The binder, a nanobody, covers a largely nonpolar stretch of strands on a Streptomyces DUF6299 domain-containing protein. Glycines and alanines form a low patch there, beside a segment rich in leucine and proline.

Target: MPLRPVLGALGAAAAAVLALSTPATAAPDANLTIDQTARLSADGTVTVYGTYRCFDANGLVFVGAAISQDPSATRYGIGGTRAVCDGAYHRWHNSGTVTPNRLTPGPARVEAALVELSSHNGLPLPDIHATRHRDVVLVAD

Starting binder: QVQLQESGGGLVQPGGSLRLSCAASGSIASFSYLGWYRQPPGKQREWVATIMIFGITAYADSVKGRFAISRDNAKNTVYLQMNDLKPEDTAVYYCNAGERRRLSWGQGTQVTVSS

Folding the sequences together gives this model.
């Protein structure tokens, strides 16, 4: 976002504010988010939610996600949802059944990514554009 | 480095089903890319389906809704379930696996859809 300093009778205060606001570039990546609550159904289906934004892409773009729980180091892929890359923010959700290991309600960690499948010399290959991870709470339905 | 062997091809009538298997000589769990390609008679090899990280799948338009790619890491095997087969699906089917710049290819399995 462009900063627009307002010049006027408060010029000295505006300059001090600009100096204090220099670390604004540390803001979280707004192009991909993960909601803090994920759902676990009785049949073992897990659903993860969030938002994304992407711009015109050369190939198909997906929001992919995986989930894990302590003490298990196993990461469970919960598939991909087709993304619309029109520059607007959209909600995403991914659902998948996790086998053979069973998740339980409680703390979990989710990783998500924007993945583009684009042609490289006639071979569709994945390119990862953004990644995000978050500690979430897996809640029983 | 990994060796791939396709199986499950054969002769089938239109509307029929086949399940192709691609057995790997080693672990596929860490591979970022697993795919199926086919070469129809007299044509260039064409992409059919891919399964990637997070379990994301993608399909060529000509097979979408009829074919399903899957993997079983415990068996080091990739599958292609082919339903509602058409004469246009006649081809040698190849699997591939690995990383973006180091893909191994199988030898192929013939699928023939003919009445």
């Amino acid at each position: 976002m462009p900063l627009r300093p307002v010049l006027g009778a408060l010029g000295a205060a505006a300059a001090a504010v600009l100096a204090l606001s220099t670390p604004a570039t540390a803001a979280p990546d707004a192009n991909l988010t993960i909601d803090q609550t994920a759902r676990l159904s009785a049949d073992g289906t897990v659903t993860v939610y969030g938002t994304y934004r992407c711009f015109d892409a050369n190939g198909l773009v997906f929001v992919g996600a995986a989930i894990s729980q302590d003490p298990s180091a196993t990461r469970y892929g919960i598939g991909g949802t087709r993304a619309v890359c029109d520059g607007a923010y959209h909600r995403w959700h991914n659902s998948g059944t996790v086998t053979p290991n069973r998740l339980t309600p409680g703390p979990a960690r989710v990783e998500a990514a924007l993945v583009e499948l684009s042609s490289h010399n006639g071979l569709p290959l994945p390119d990862i554009h953004a990644t995000r991870h978050r500690d979430v709470v897996l809640v029983a339905d | 480095q990994v060796q791939l062997q396709e199986s499950g091809g054969g002769l089938v009538q239109p509307g029929g089903s086949l399940r192709l298997s691609c057995a790997a000589s080693g672990s596929i769990a860490s591979f970022s890319y697993l795919g199926w390609y086919r070469q129809p008679p007299g044509k260039q090899r064409e992409w059919v389906a891919t399964i990637m990280i997070f379990g994301i799948t993608a399909y060529a338009d000509s097979v979408k809704g009829r074919f399903a790619i899957s993997r079983d890491n415990a068996k080091n095997t990739v599958y292609l379930q082919m339903n509602d087969l058409k004469p246009e699906d006649t081809a040698v089917y190849y699997c591939n696996a690995g990383e973006r710049r180091r893909l191994s290819w199988g030898q192929g399995t013939q699928v023939t859809v003919s009445s």

All structures and outcomes here are computed, with no binding measurements behind them. Numbering runs sequentially along each chain rather than following an antibody scheme.

Initially, the binder's CDR2 lays Phe54 over target Gly64, Ala65, Ala66, Glu111 and Ala113, with a backbone hydrogen bond to Gly79. CDR1 and the framework cover target Leu123 to Pro126. Each design is compared with the best so far, called the reference, and its swaps carry forward only if it replaces that reference.

## Design 1

Y33V+F54T is expected to lower affinity sharply. No reliable pose emerges. Binder Tyr33 normally rests on target Leu125 and Pro126, and Phe54 on the low patch, so removing both rings probably sacrifices substantial packing.

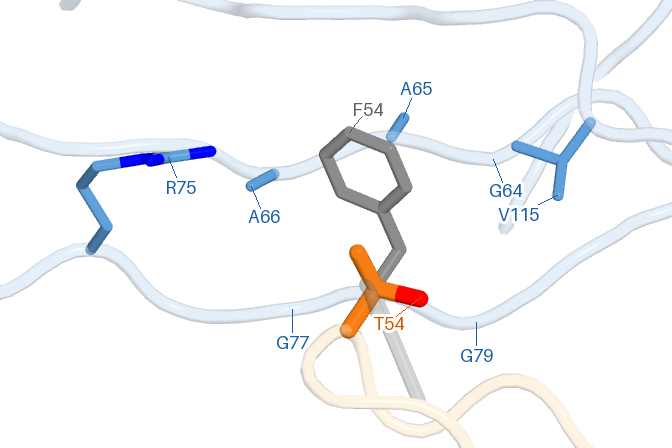
F54T overlaid on the reference pose near target Gly64, Ala65 and Ala66, with the old side chain gray, the new orange and target residues blue. Throughout, dashed lines are the polar contacts of just the one model drawn; only those that persist from model to model count as bonds in the text.

## Design 2

Predicted affinity for Y33K+G55P+I56F+R100N: severely compromised. Without a credible pose, the cause is uncertain. Proline may strain CDR2, and phenylalanine may be too bulky where binder Ile56 fits against target Phe62, Gly64, Gly80 and Val115.

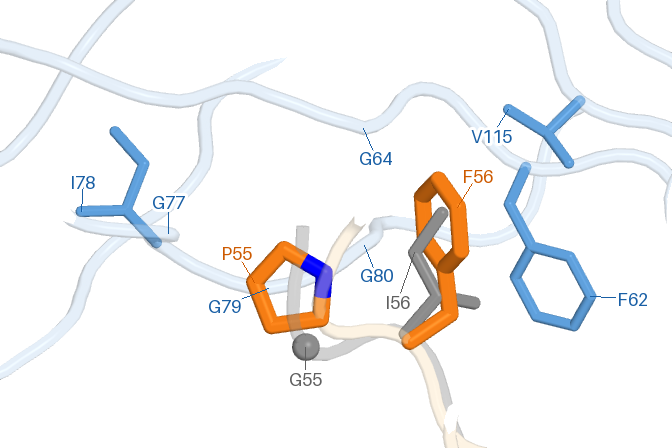
G55P+I56F overlaid on the reference pose near target Phe62, Gly79 and Val115.

## Design 3

G55D+R100H seems favorable to predicted binding and becomes the reference. Binder Asp55 only grazes target Gly77 and Gly79, while His100 gives up CDR3's salt bridge to target Asp127. Binder Phe54 adds target Ala112, but the contacts do not clearly explain the gain.

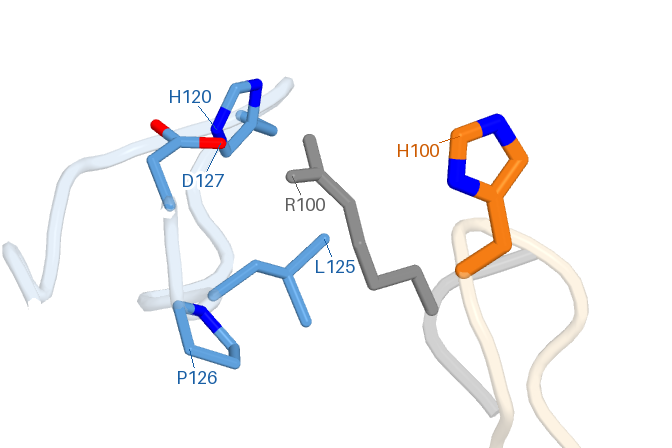
R100H beside target His120, Leu125 and Asp127.

## Design 4

The computed verdict on S32Y+Y33I+I53V+D55Q is strongly detrimental. No dependable pose results. Three of the replaced residues only brush the target, whereas binder Tyr33 both packs and hydrogen-bonds to target Pro124's backbone, making its loss a plausible contributor.

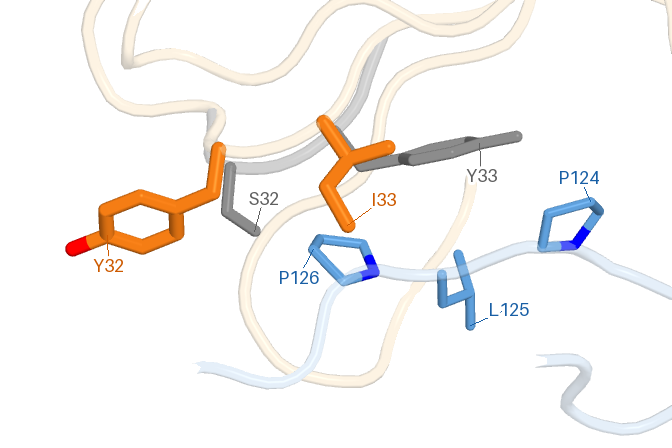
S32Y+Y33I overlaid on the reference pose near target Pro124, Leu125 and Pro126.

## Design 5

After S32E+F54P, the binder is predicted to lose much of its affinity. It docks differently, with Glu32 making no lasting contact and Pro54 against target Arg75 and Glu111. Proline lacks both an aromatic ring and a backbone NH, and the bond to target Gly79 disappears.

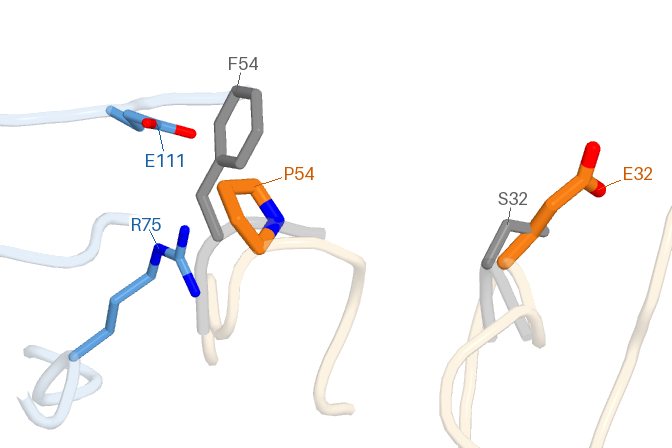
S32E+F54P with target Arg75 and Glu111.

## Design 6

I53A+F54L is expected to weaken binding greatly. The pose shifts, and binder Ala53 loses isoleucine's light touch on target Val115 and Ile128. Of phenylalanine's partners, Leu54 keeps only target Glu111, suggesting that a branched side chain covers the low patch poorly.

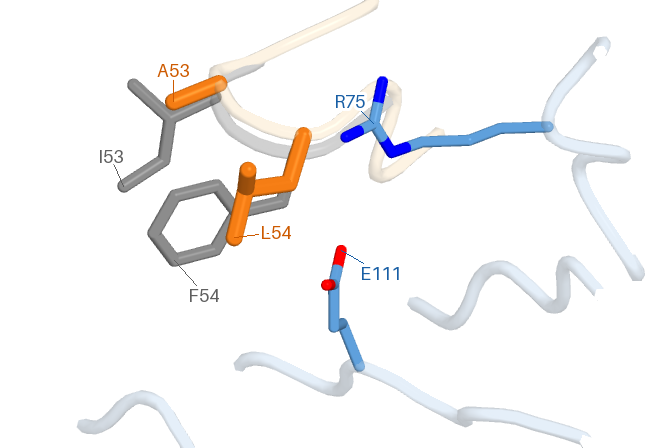
I53A+F54L with target Arg75 and Glu111.

## Design 7

Modelled affinity for Y33H+T50V+I53A+F54W: compromised. Binder Trp54 keeps the backbone bond and reaches target Val115 and Ile128, which Ala53 no longer touches. Binder Val50 meets target Leu117, while His33 retains its packing but loses the bond to target Pro124. With so much preserved, no single cause stands out.

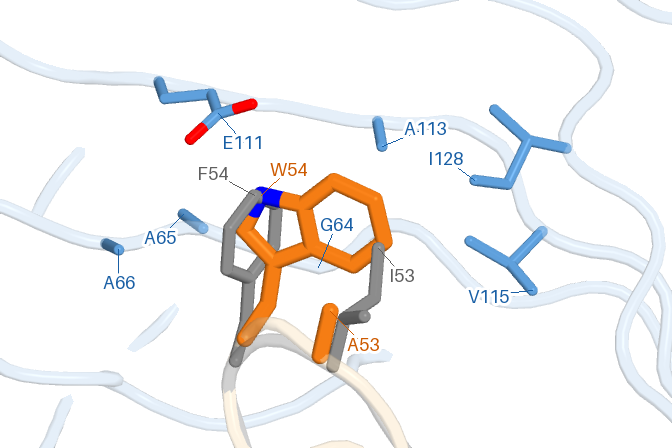
I53A+F54W with target Ala65, Val115 and Ile128.

## Design 8

Placed in the reference, M52L+F54L appears unfavorable to predicted binding. Binder Met52 spans target Phe62, Leu117 and Pro126, but the shorter Leu52 reaches only the proline. In the shifted pose, Leu54 keeps most of its packing yet loses target Ala66 and the Gly79 bond.

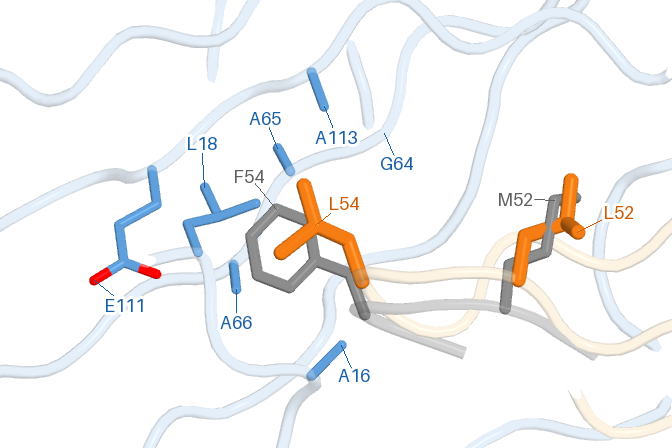
M52L+F54L with target Gly64, Ala65 and Glu111.

## Design 9

For S32Q+Y33S, the computed verdict is detrimental. In CDR1, Gln32 settles against target Pro126, and Ser33 preserves the hydrogen bond to target Pro124. Tyrosine's packing on target Leu125 and Pro126 is gone, however, suggesting that the bond cannot replace the ring's nonpolar surface.

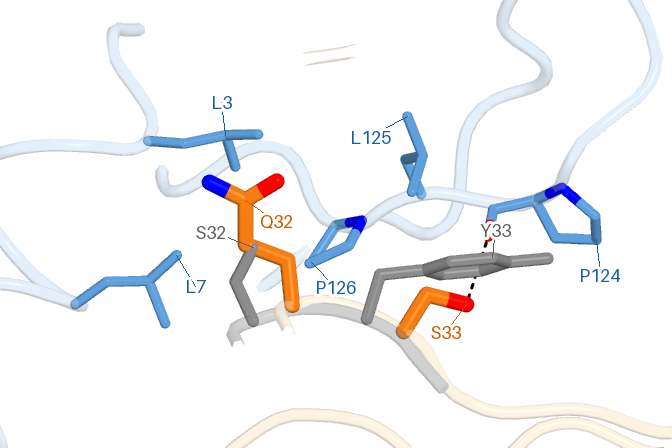
S32Q+Y33S with target Pro124, Leu125 and Pro126.

## Design 10

After S32Q+Y33S+E99K+H100R, the binder is expected to show less affinity than the reference. Gln32 again meets target Pro126, and Ser33 again keeps the hydrogen bond without the packing. In CDR3, Lys99 and Arg100 find no stable partner, so restoring arginine does not restore its salt bridge.

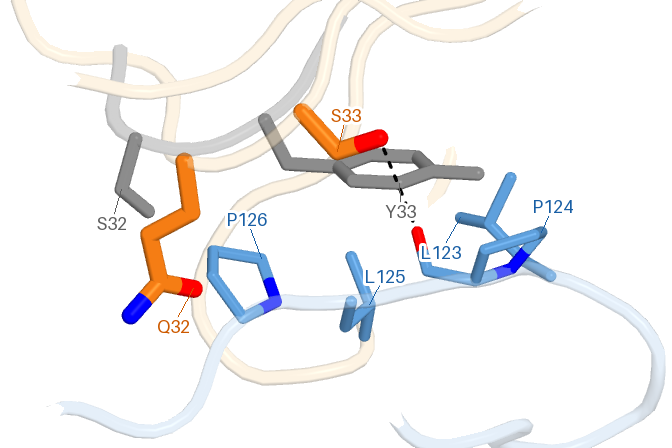
S32Q+Y33S beside target Leu123 to Pro126.

## Design 11

F54L+L103I is expected to lower affinity. Binder Ile103 touches target Leu125 just as leucine does. Leu54, however, keeps only target Glu111 and Ala112 and loses the backbone bond, while its CDR2 neighbors Met52 and Ile56 also shed contacts. The ring may help seat the whole loop.

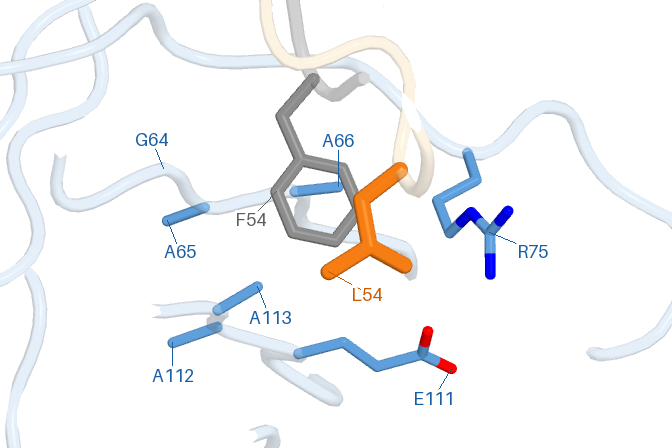
F54L with target Ala66, Glu111 and Ala112.

## Design 12

Predicted affinity for F54L+L103F: heavily compromised. Binder Leu54 retains only target Glu111, and both Met52 and Ile56 leave target Phe62. Only binder position 103 differs from the previous design, so phenylalanine appears less suitable than isoleucine in this background, although it still meets target Leu125.

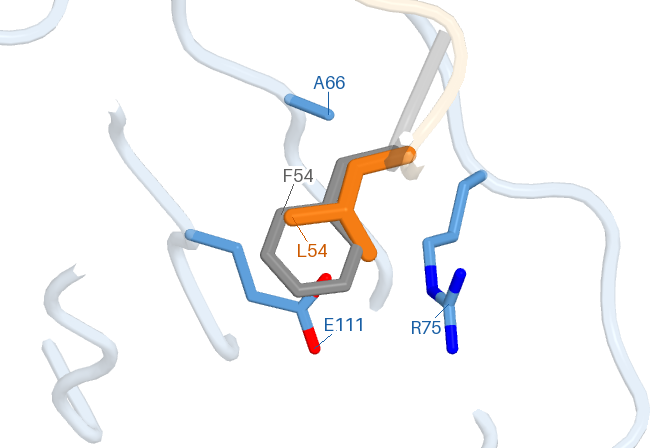
F54L with target Ala66, Arg75 and Glu111.

## Design 13

T50I+H100G looks favorable to modelled binding and becomes the reference. Binder Thr50 only skims target Leu117, whereas Ile50 packs against it, a sensible pairing of nonpolar side chains. Gly100 brushes target Leu125, where histidine has no lasting contact. Either swap could supply the gain.

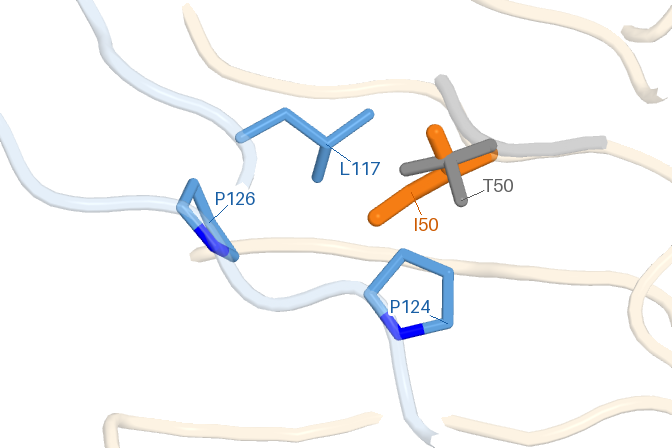
T50I with target Leu117, Pro124 and Pro126.

## Design 14

The computed verdict on Y33I+F54I is highly detrimental. The binder adopts another pose, with Ile33 on target Pro126 and Ile128, having left Leu125, and Ile54 on target Glu111 alone. Hydrophobicity by itself apparently cannot stand in for the two rings.

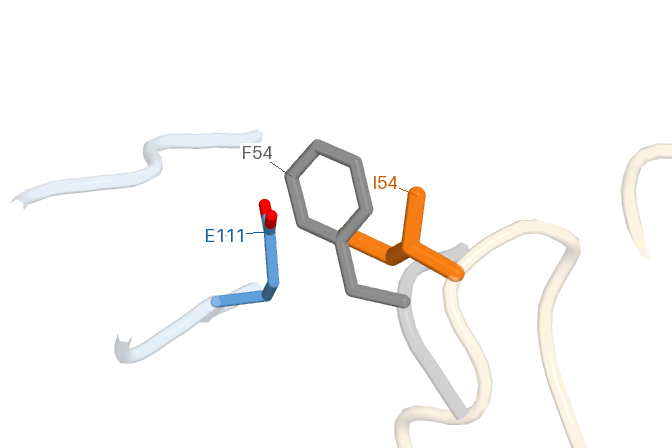
F54I beside target Glu111.

## Design 15

After I56T+R101K, the binder is predicted to show a large loss in affinity. The smaller, more polar Thr56 keeps target Gly64 but loses Phe62, Gly80 and Val115. Binder Lys101 drops arginine's hydrogen bond to target His120. The pose shifts, and even the unchanged Phe54 loses its backbone bond.

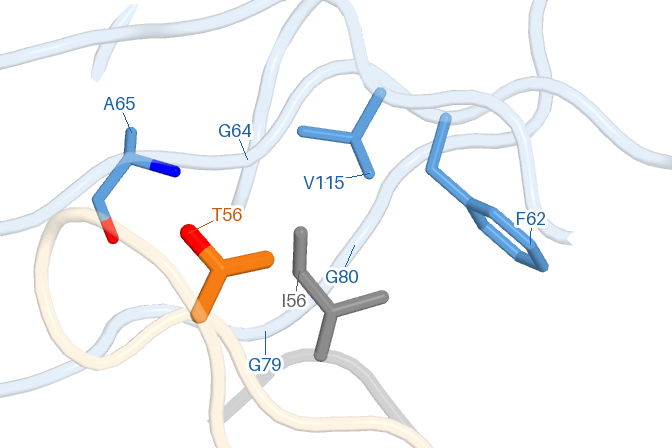
I56T with target Phe62, Gly64 and Val115.

## Design 16

F54V+D55N is expected to cut affinity steeply. In a different pose, binder Val54 lies against target Arg75 and Glu111, and Asn55 hydrogen-bonds to that arginine's backbone. These new contacts seem a poor trade for the low patch and the bond to target Gly79.

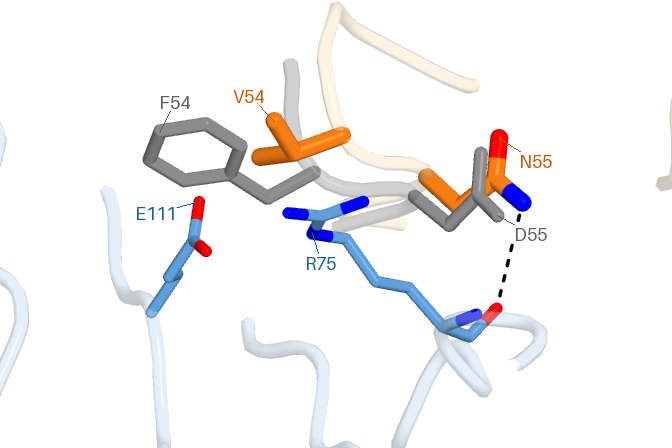
F54V+D55N with target Arg75 and Glu111.

## Design 17

Predicted affinity for S32Q+Y33S+L34V+G98L: improved, making this the reference. Binder Ser33 keeps target Pro126 but loses Leu125, Gln32 only grazes that proline, and Val34 makes no lasting contact. In CDR3, Leu98 adds packing on target Pro126 that glycine lacks, perhaps compensating for the missing tyrosine. That remains an inference, since L34V and the inherited T50I+H100G also separate this design from design 9.

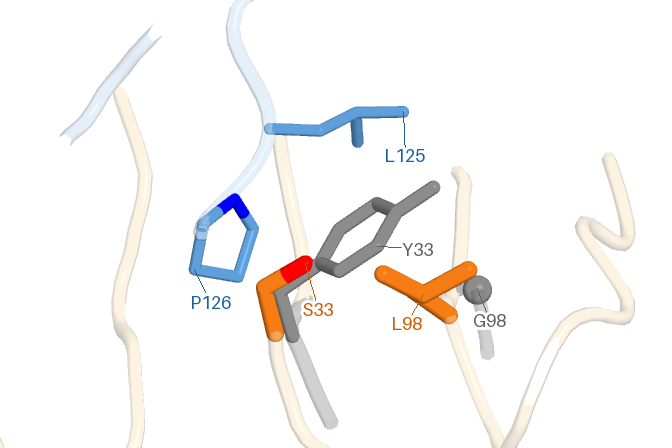
Y33S+G98L with target Leu125 and Pro126.

## What this target wants

Design 17 is the best overall, with predicted binding far better than at the start. It carries S32Q+Y33S+L34V+T50I+G55D+G98L+R100G.

Final binder: QVQLQESGGGLVQPGGSLRLSCAASGSIASFQSVGWYRQPPGKQREWVAIIMIFDITAYADSVKGRFAISRDNAKNTVYLQMNDLKPEDTAVYYCNALEGRRLSWGQGTQVTVSS

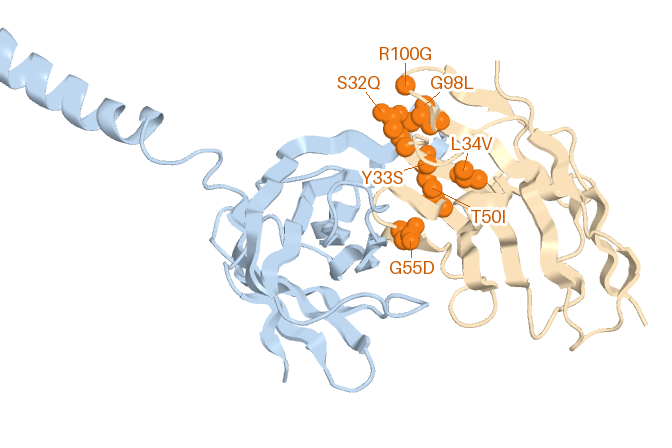
The final complex, with the target pale blue, the binder pale orange and side chains differing from the start as orange spheres.

The predictions favor an interface built around CDR2. Binder Phe54 lays a flat ring over the glycine and alanine patch while its backbone bonds to target Gly79. Nonpolar Ile50, Met52, Ile53 and Ile56 accompany it, together covering target Phe62, Val115, Leu117, Pro126 and Ile128.

They also favor nonpolar cover on the leucine and proline segment. Framework aromatics Tyr37, Trp47 and Trp105 share target Leu123 and Pro124, while target Pro126 takes either binder Tyr33 or, in the final background, Ser33 with Leu98. The salt bridge from binder position 100 appears dispensable.

The main thing to avoid is replacing binder Phe54: every design that does so is predicted to bind worse, though each includes other swaps. With the same caveat, the predictions disfavor leucine at binder position 52, a polar or bulkier residue at 56, and removing Tyr33 without supplying nonpolar packing nearby.